# Nanobody variants against a bacterial DUF4258 protein

The starting design is a 118-residue nanobody (VHH) with no well-defined position on its target, a bacterial DUF4258 domain-containing protein. All structures here are models, and binding effects are computed from their interfaces rather than measured.

Target sequence: MAANVLDQVRAAAAKKVLYLPHAVRQMSRPSRMISPAEVDAAIAAGELIEDYPEDVRGHSCLLLGSGDSGRPIHVVCAPKPDYLAIITAYIPHPEQWSADFKRRK

Starting design: EVQLVESGGGLVQAGGSLRLSCAASGFTFSDYFMGWYRQAPGKQRVVVASITSEGITKYPDSVKGRFTISRDNAKNTVYLQMNSLKPEDTAVYYCAKYTEGGGPIDHWGQGTQVTVSS

Predicted starting complex, target first:
């Protein structure tokens, strides 16, 4: 159970949210166009679906949230003591994920 | 199809050096984190180096200062420079591709044997 890391994510986000250059690049792809508001919603109300303790930027995780028009949004982020780092965000592909977008196929 | 092809393994005396290469294809190499793992006989496959798409690297204490991961995005290649090799570094070394954002490994190379004699 990774409930502890989700609490850390939300606590870090309450202090400051920083987007890594990679995240901005991926969010800005024409097929995605993911807004910071969609990321904020995923942090606040989303579900933690994977835990990544081996990320080179420290402990990170994958959140599932709902974006504009109810589209599924995946956000990879790493809580730090003073901020939440947004590593990437993308729209999960139905060929790679279960129907609820929570489990890898 | 994602393919990862390692080369550069072999037999080397303790204290020696080797450079491993991994040629990658079938994906946008510059967007993905890459890693090197190793598996000694009878043991689990473990990470020895990782590198982000931006070039930030991480190493376990067992190899820090001796091993260096690097990448050349123009050649779609990731490297592992191994210096001051010890017999305990003997293992099959695997190139690995992470899922987007540094998630789990989704592809492995076939591995290259490194043998360090005393």
């Amino acid at each position: 159970m990774a409930a502890n890391v989700l609490d850390q994510v939300r606590a870090a986000a309450a202090k400051k949210v920083l987007y890594l250059p990679h995240a901005v690049r991926q969010m800005s792809r024409p097929s995605r166009m993911i807004s910071p508001a969609e990321v904020d919603a995923a942090i606040a109300a989303g579900e933690l679906i994977e835990d990544y303790p081996e990320d080179v930027r420290g402990h990170s995780c994958l959140l599932l949230g709902s974006g504009d028009s109810g589209r599924p949004i995946h956000v990879v982020c790493a809580p730090k003591p003073d901020y939440l780092a947004i590593i990437t965000a993308y729209i999960p592909h139905p060929e790679q994920w279960s129907a609820d977008f929570k489990r890898r196929k | 199809e994602v393919q990862l092809v390692e080369s550069g393994g072999g037999l080397v005396q303790a204290g020696g050096s080797l450079r491993l290469s991994c040629a990658a294809s079938g994906f946008t190499f510059s967007d993905y984190f890459m890693g090197w793992y190793r598996q000694a006989p009878g043991k689990q496959r473990v990470v020895v180096a990782s590198i982000t798409s931006e070039g930030i690297t991480k190493y376990p204490d067992s190899v820090k200062g001796r091993f260096t991961i690097s990448r050349d995005n123009a050649k779609n290649t990731v490297y592992l420079q191994m210096n001051s090799l010890k017999p305990e570094d003997t293992a099959v070394y695997y190139c690995a591709k992470y899922t987007e954002g540094g998630g789990p490994i989704d592809h492995w190379g076939q591995g290259t044997q490194v043998t360090v004699s005393s």

Numbering is sequential along each chain and follows no antibody scheme. Each mutant is built on the running best, initially the starting design, and compared with it.

## 1. T99->D

Binder T99, in CDR3, has no identifiable partner in the starting model. The T99->D mutant shows reduced predicted binding to the target. Its placement is also uncertain, so contacts cannot explain the loss.

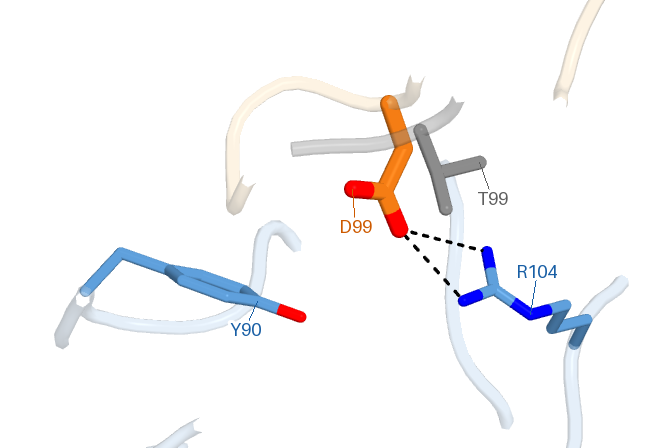
T99->D with target Y90 and R104, showing the old side chain in gray, the new one in orange and target residues in blue. In every panel, a dashed line is a polar contact in that particular model; the text follows the consensus of the predictions, so the two can differ.

## 2. E100->S

This substitution trades the acidic CDR3 residue E100, whose contacts are unresolved, for a small neutral one. In the E100->S mutant, the modelled association with the target is weaker than in the running best. No dependable pose emerges to show whether charge or reach is what matters.

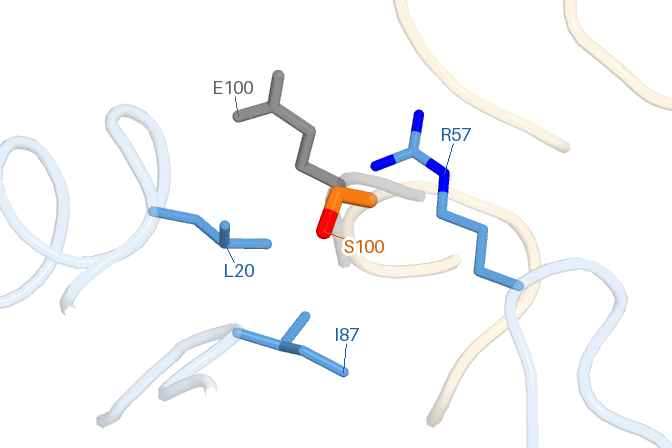
E100->S with target L20, R57 and I87, the old binder overlaid on the new pose.

## 3. D31->K

Lysine reverses the charge of binder D31, a CDR1 residue with no assigned partner. Relative to the running best, D31->K is predicted to make the nanobody a poorer binder. The orientation remains unsettled, leaving the cause open.

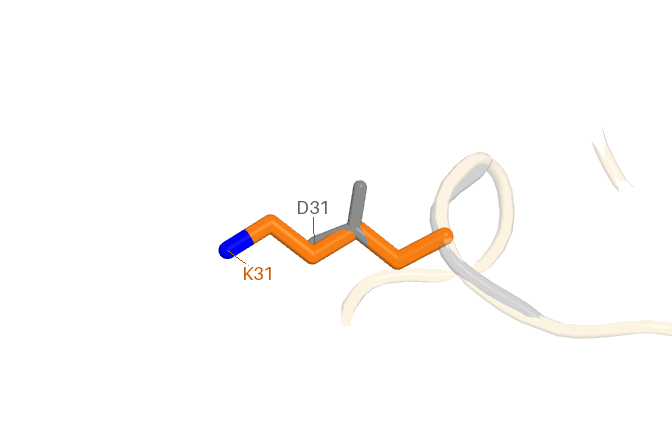
D31->K with the old binder overlaid on the new pose and no target residue near enough to draw.

## 4. F33->D and E100->P

Binder F33 in CDR1 becomes acidic, while E100 in CDR3 becomes a rigid proline. Neither old residue has reliable contacts. In the computation, the pair appears to compromise binding. The mutant cannot be placed with confidence, and the two effects cannot be separated.

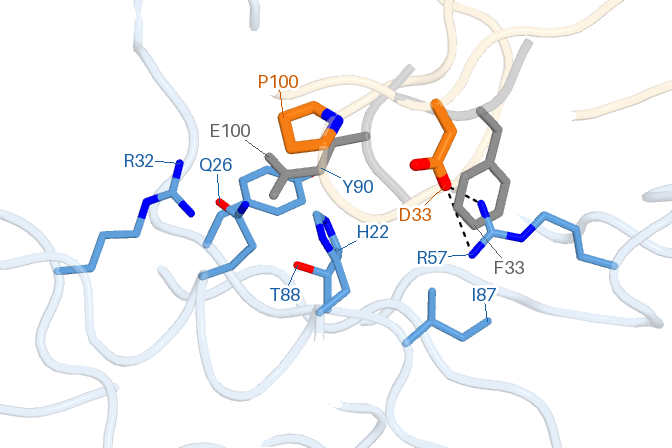
F33->D and E100->P with target H22, Q26, R32, R57, I87, T88 and Y90.

## 5. G103->R

A long, positive side chain is added at binder G103, a flexible CDR3 position with undetermined contacts. For predicted binding to the target, G103->R is detrimental. There is no clear interface to explain why, and the starting design remains the running best.

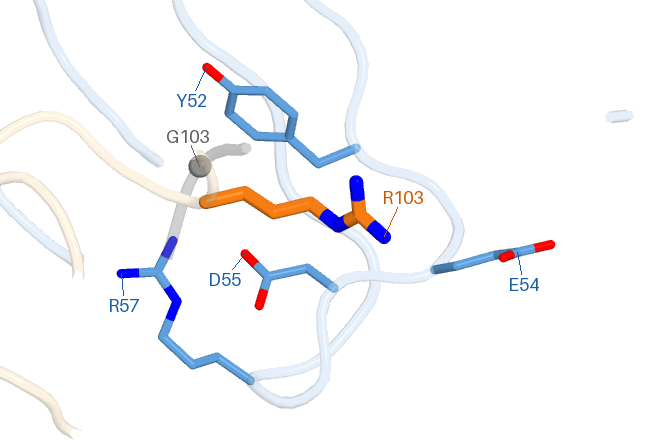
G103->R with target Y52, E54, D55 and R57.

## 6. P104->A

Binder P104 constrains the CDR3 backbone and has no established partner. The P104->A mutant shows improved predicted binding and becomes the running best.

The nanobody now takes a definite pose, in which A104 only grazes target Y52. So light a contact is unlikely to account for the gain. More plausibly, removing the proline ring lets CDR3 adopt a shape that fits the target.

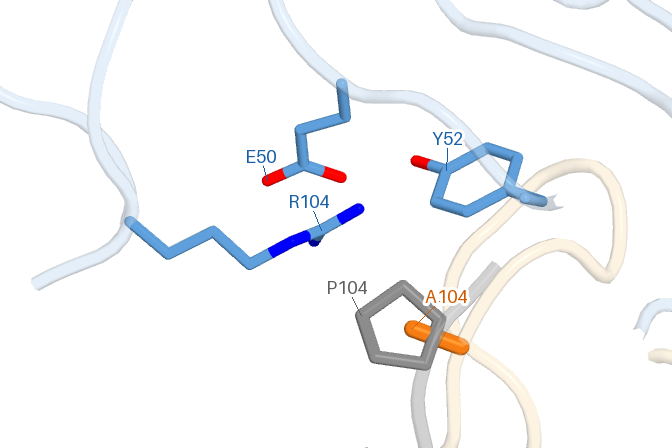
P104->A with target E50, Y52 and R104.

## 7. E54->D

Binder E54, in CDR2, lies against target P21, H22 and R25, with a hydrogen bond to the H22 backbone and a salt bridge to R25. Aspartate keeps the charge on a shorter chain. In the E54->D mutant, modelled binding is stronger than in the running best, and the substitution is carried forward.

D54 forms salt bridges with target R25 and R57. Binder F33, S50 and T52 settle against target V56, while F33 leaves target H22 and R57 and binder D31 loses its salt bridge to target R29. The shorter acid may let the binder seat better around V56.

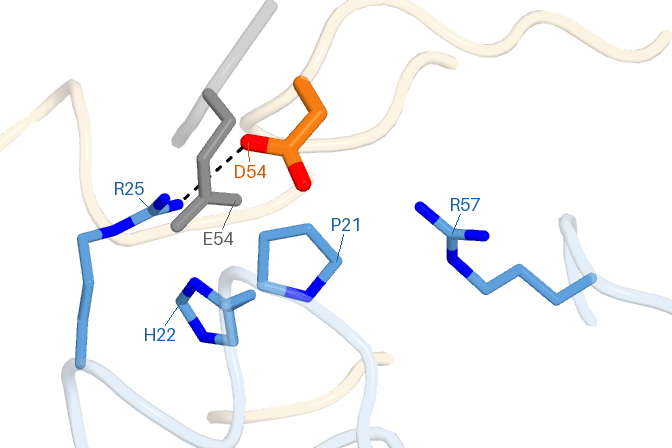
Binder E54->D with target P21, H22, R25 and R57.

## 8. E100->L

Binder E100 now makes a salt bridge with target R32, hydrogen-bonds to T88 and rests on the strand residues T88 and Y90. Leucine offers similar bulk without polarity. Relative to the running best, E100->L is predicted to make a far poorer binder.

The defined pose disappears. Since serine also fares worse here, the carboxylate probably anchors CDR3 in a way that packing alone cannot.

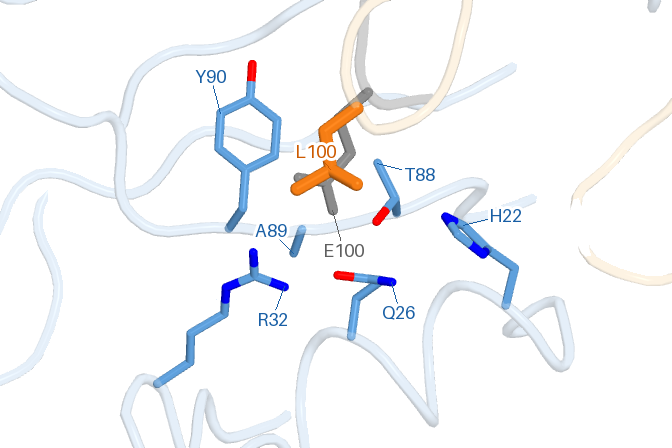
E100->L with target H22, Q26, R32, T88, A89 and Y90.

## 9. D31->S

Binder D31 hydrogen-bonds to Q26 on a target helix, and serine is a shorter, uncharged replacement. In the model, D31->S appears to compromise binding severely.

The nanobody no longer docks convincingly. Together with the lysine result, this suggests that negative charge suits a position facing a helix that also bears target R25.

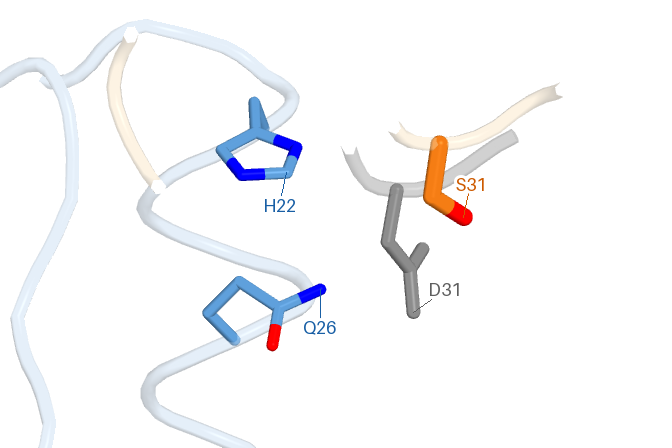
D31->S with target H22 and Q26.

## 10. T52->A and S53->D

In CDR2, binder T52 leans on target V56 and R57, and binder S53 hydrogen-bonds to target H22. For predicted binding, T52->A with S53->D is highly beneficial, and both join the running best.

D53 keeps the hydrogen bond, packs against H22 and adds salt bridges to target R25 and R57. A52 still touches V56 but no longer R57, and binder F33 loses contact with target I87. An extra acid between the arginines is a likely reason for the gain, with alanine perhaps making room, but neither substitution is tested alone.

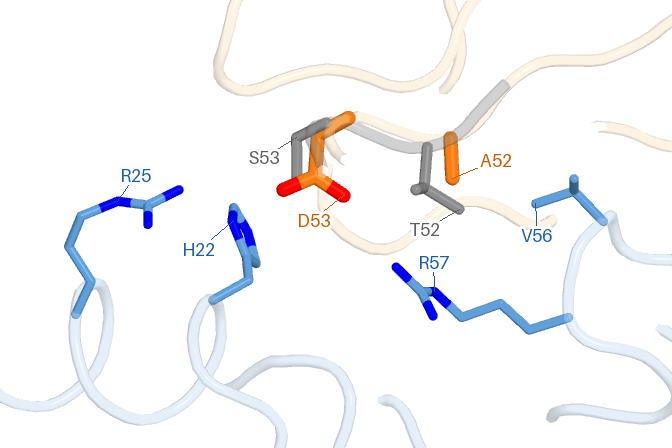
T52->A and S53->D with target H22, R25, V56 and R57.

## 11. K58->H

Binder K58, in CDR2, engages a target loop through a salt bridge to E54, a hydrogen bond to the D55 backbone and packing against V56. The K58->H mutant shows reduced predicted binding.

H58 retains only the V56 contact, and the pose shifts. Binder F33, S50 and A52 come off V56, F33 moves to target H22 and R57, and binder D31 pairs with target R29. Histidine, shorter and mostly neutral, probably cannot hold this acidic loop as lysine does.

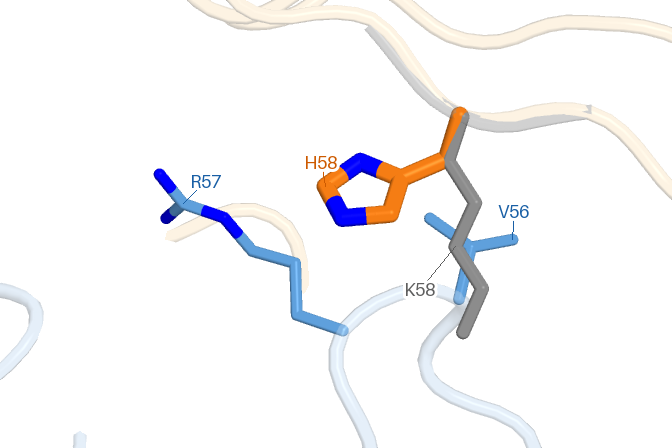
K58->H with target V56 and R57, the old binder overlaid on the new pose.

## 12. S50->L

Binder S50, in CDR2, sits against target V56, and leucine makes it larger and hydrophobic. In the S50->L mutant, computed binding is much weaker than in the running best.

L50 still touches V56, so the contacts do not explain the drop. Crowding is one possibility, as binder F33, A52 and K58 already surround that valine.

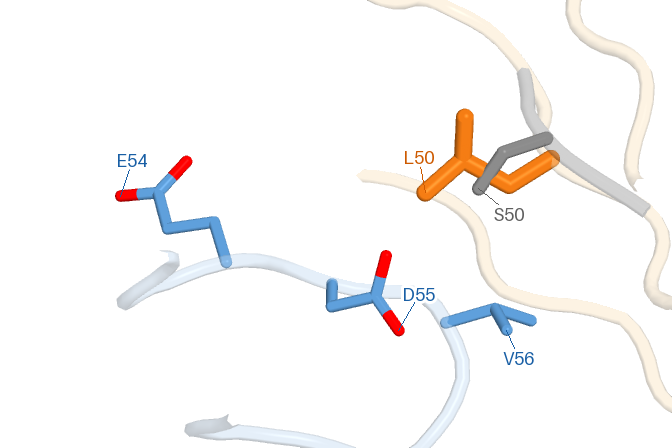
S50->L with target E54, D55 and V56.

## 13. F33->H and G101->F

Binder F33 rests on target V56, while G101 in CDR3 lightly brushes target D55, V76, I87 and T88. Relative to the running best, F33->H with G101->F is expected to make a far poorer binder.

No reliable pose survives. A phenyl ring may not fit where glycine approaches the target, and histidine may suit V56 less well. Either or both could be responsible.

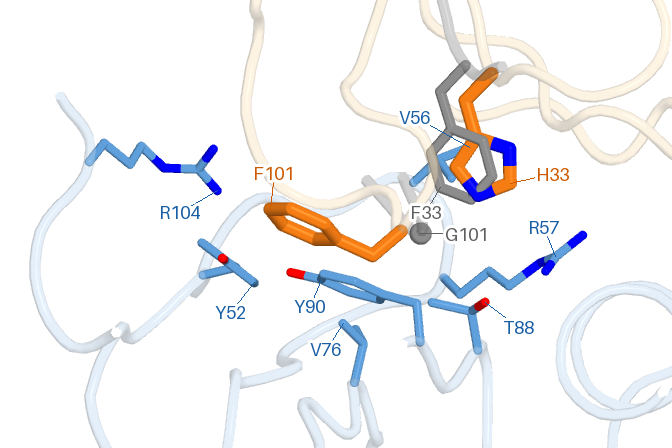
F33->H and G101->F with target Y52, V56, R57, V76, T88, Y90 and R104.

## 14. T99->S and G103->V

Binder T99 packs against and hydrogen-bonds to target R104, and the backbone of binder G103 hydrogen-bonds to target D55. By computation, T99->S with G103->V appears to compromise binding heavily.

The nanobody's placement becomes uncertain. Valine may resist a backbone shape open to glycine, which would fit the arginine result at 103, but the loss of threonine's methyl group could also contribute.

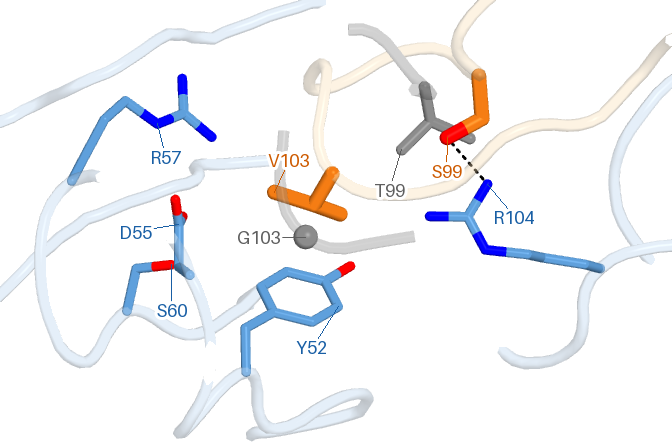
T99->S and G103->V with target Y52, D55, R57, S60 and R104.

## 15. A52->S and D54->E

Binder A52 touches target V56, and binder D54 forms a salt bridge with target R57. This mutant adds a hydroxyl at 52 and restores the original glutamate at 54. For predicted binding, the pair is strongly detrimental.

The pose shifts, leaving S52 without a stable partner and binder E54 packed and paired with target R25. Binder F33 and S50 leave target V56, and binder D53 loses its salt bridge to R57. New contacts from binder D31, G101 and A104 to target R29, R57 and Y52, respectively, apparently do not compensate. The result agrees with the preference for aspartate in mutant 7, though serine may share the blame.

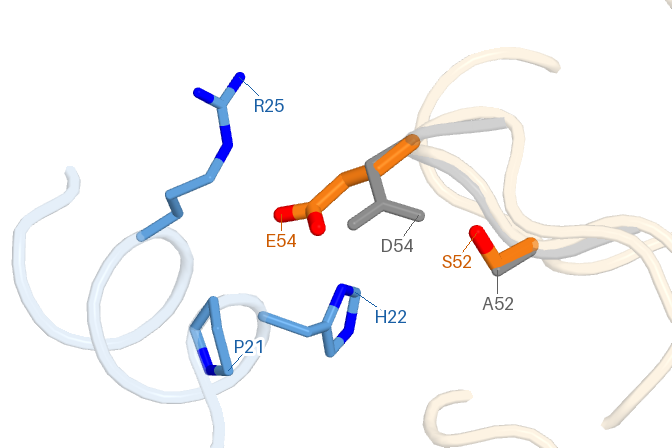
Binder A52->S and D54->E with target P21, H22 and R25, the old binder overlaid on the new pose.

## 16. D53->L

Binder D53 lies against and hydrogen-bonds to target H22, and forms salt bridges with target R25 and R57. The D53->L mutant shows reduced predicted binding.

L53 keeps only the packing against H22, while binder D31 gains contact with H22 and binder F33 with R57. This single substitution suggests that aspartate's polar interactions are worth more here than added hydrophobic surface.

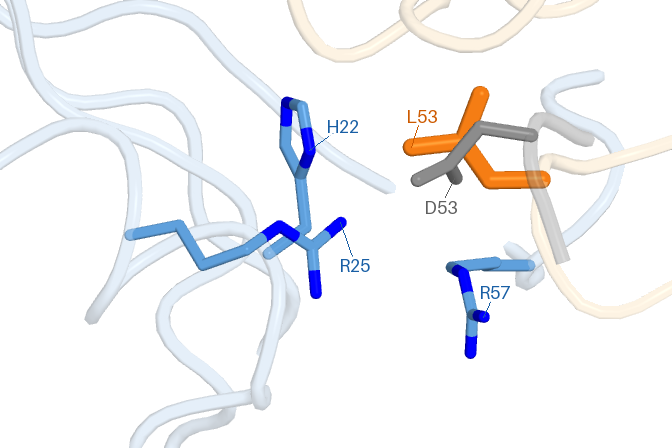
D53->L with target H22, R25 and R57.

## 17. T99->P

Proline removes the hydroxyl and backbone NH of binder T99, which hydrogen-bonds to target R104 and rests against it. In the T99->P mutant, modelled binding is weaker than in the running best.

P99 still touches R104 but loses the hydrogen bond. Elsewhere, binder D31 meets target H22, and binder K58 gains a hydrogen bond to the backbone of target E54. The missing bond to R104, or a stiffer CDR3, probably outweighs these additions.

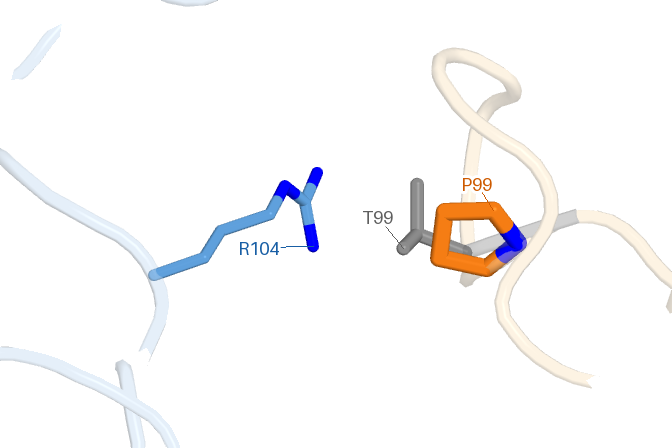
T99->P with target R104.

## The best design

Mutant 10 is the best overall, carrying T52->A, S53->D, E54->D and P104->A. It is predicted to bind far better than the starting design, and its interface is modelled with moderate confidence.

Final sequence: EVQLVESGGGLVQAGGSLRLSCAASGFTFSDYFMGWYRQAPGKQRVVVASIADDGITKYPDSVKGRFTISRDNAKNTVYLQMNSLKPEDTAVYYCAKYTEGGGAIDHWGQGTQVTVSS

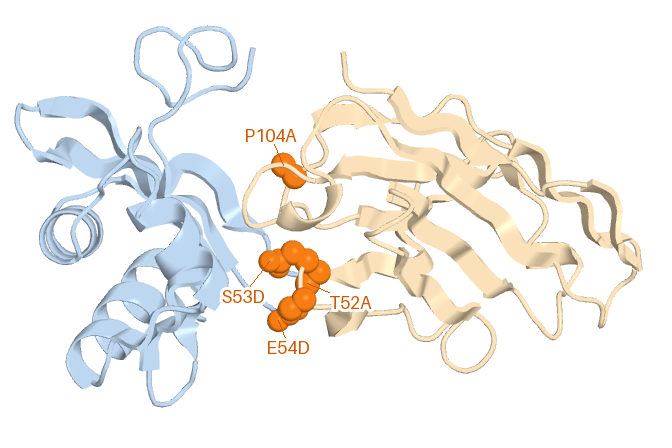
The whole final complex, with the target in pale blue, the binder in pale orange and side chains that differ from the start as orange spheres.

## What this target wants from a binder

The predictions favor acidic side chains facing the target's arginines. Binder D53 pairs with target R25 and R57, binder D54 with R57, and binder D31 with R25. At binder position 54, aspartate is preferred to glutamate. In CDR3, E100 pairs with target R32 and hydrogen-bonds to target T88. Acid is not favored everywhere: binder position 99 does best as threonine beside target R104, and position 58 as lysine reaching target E54 and the D55 backbone.

Around target V56, the models favor the binder's aromatic F33 alongside small side chains at S50 and A52. In CDR3, they favor alanine over proline at 104 and glycine at 103, whose backbone bonds to target D55. Support for binder F33, A52 and G101 is less direct, since each changes only in paired substitutions.

On these predictions, the changes to avoid in the binder are removing the charge at 31, 53, 58 or 100, adding bulk at 50, 103 or possibly 101, and placing proline at 99 or 104.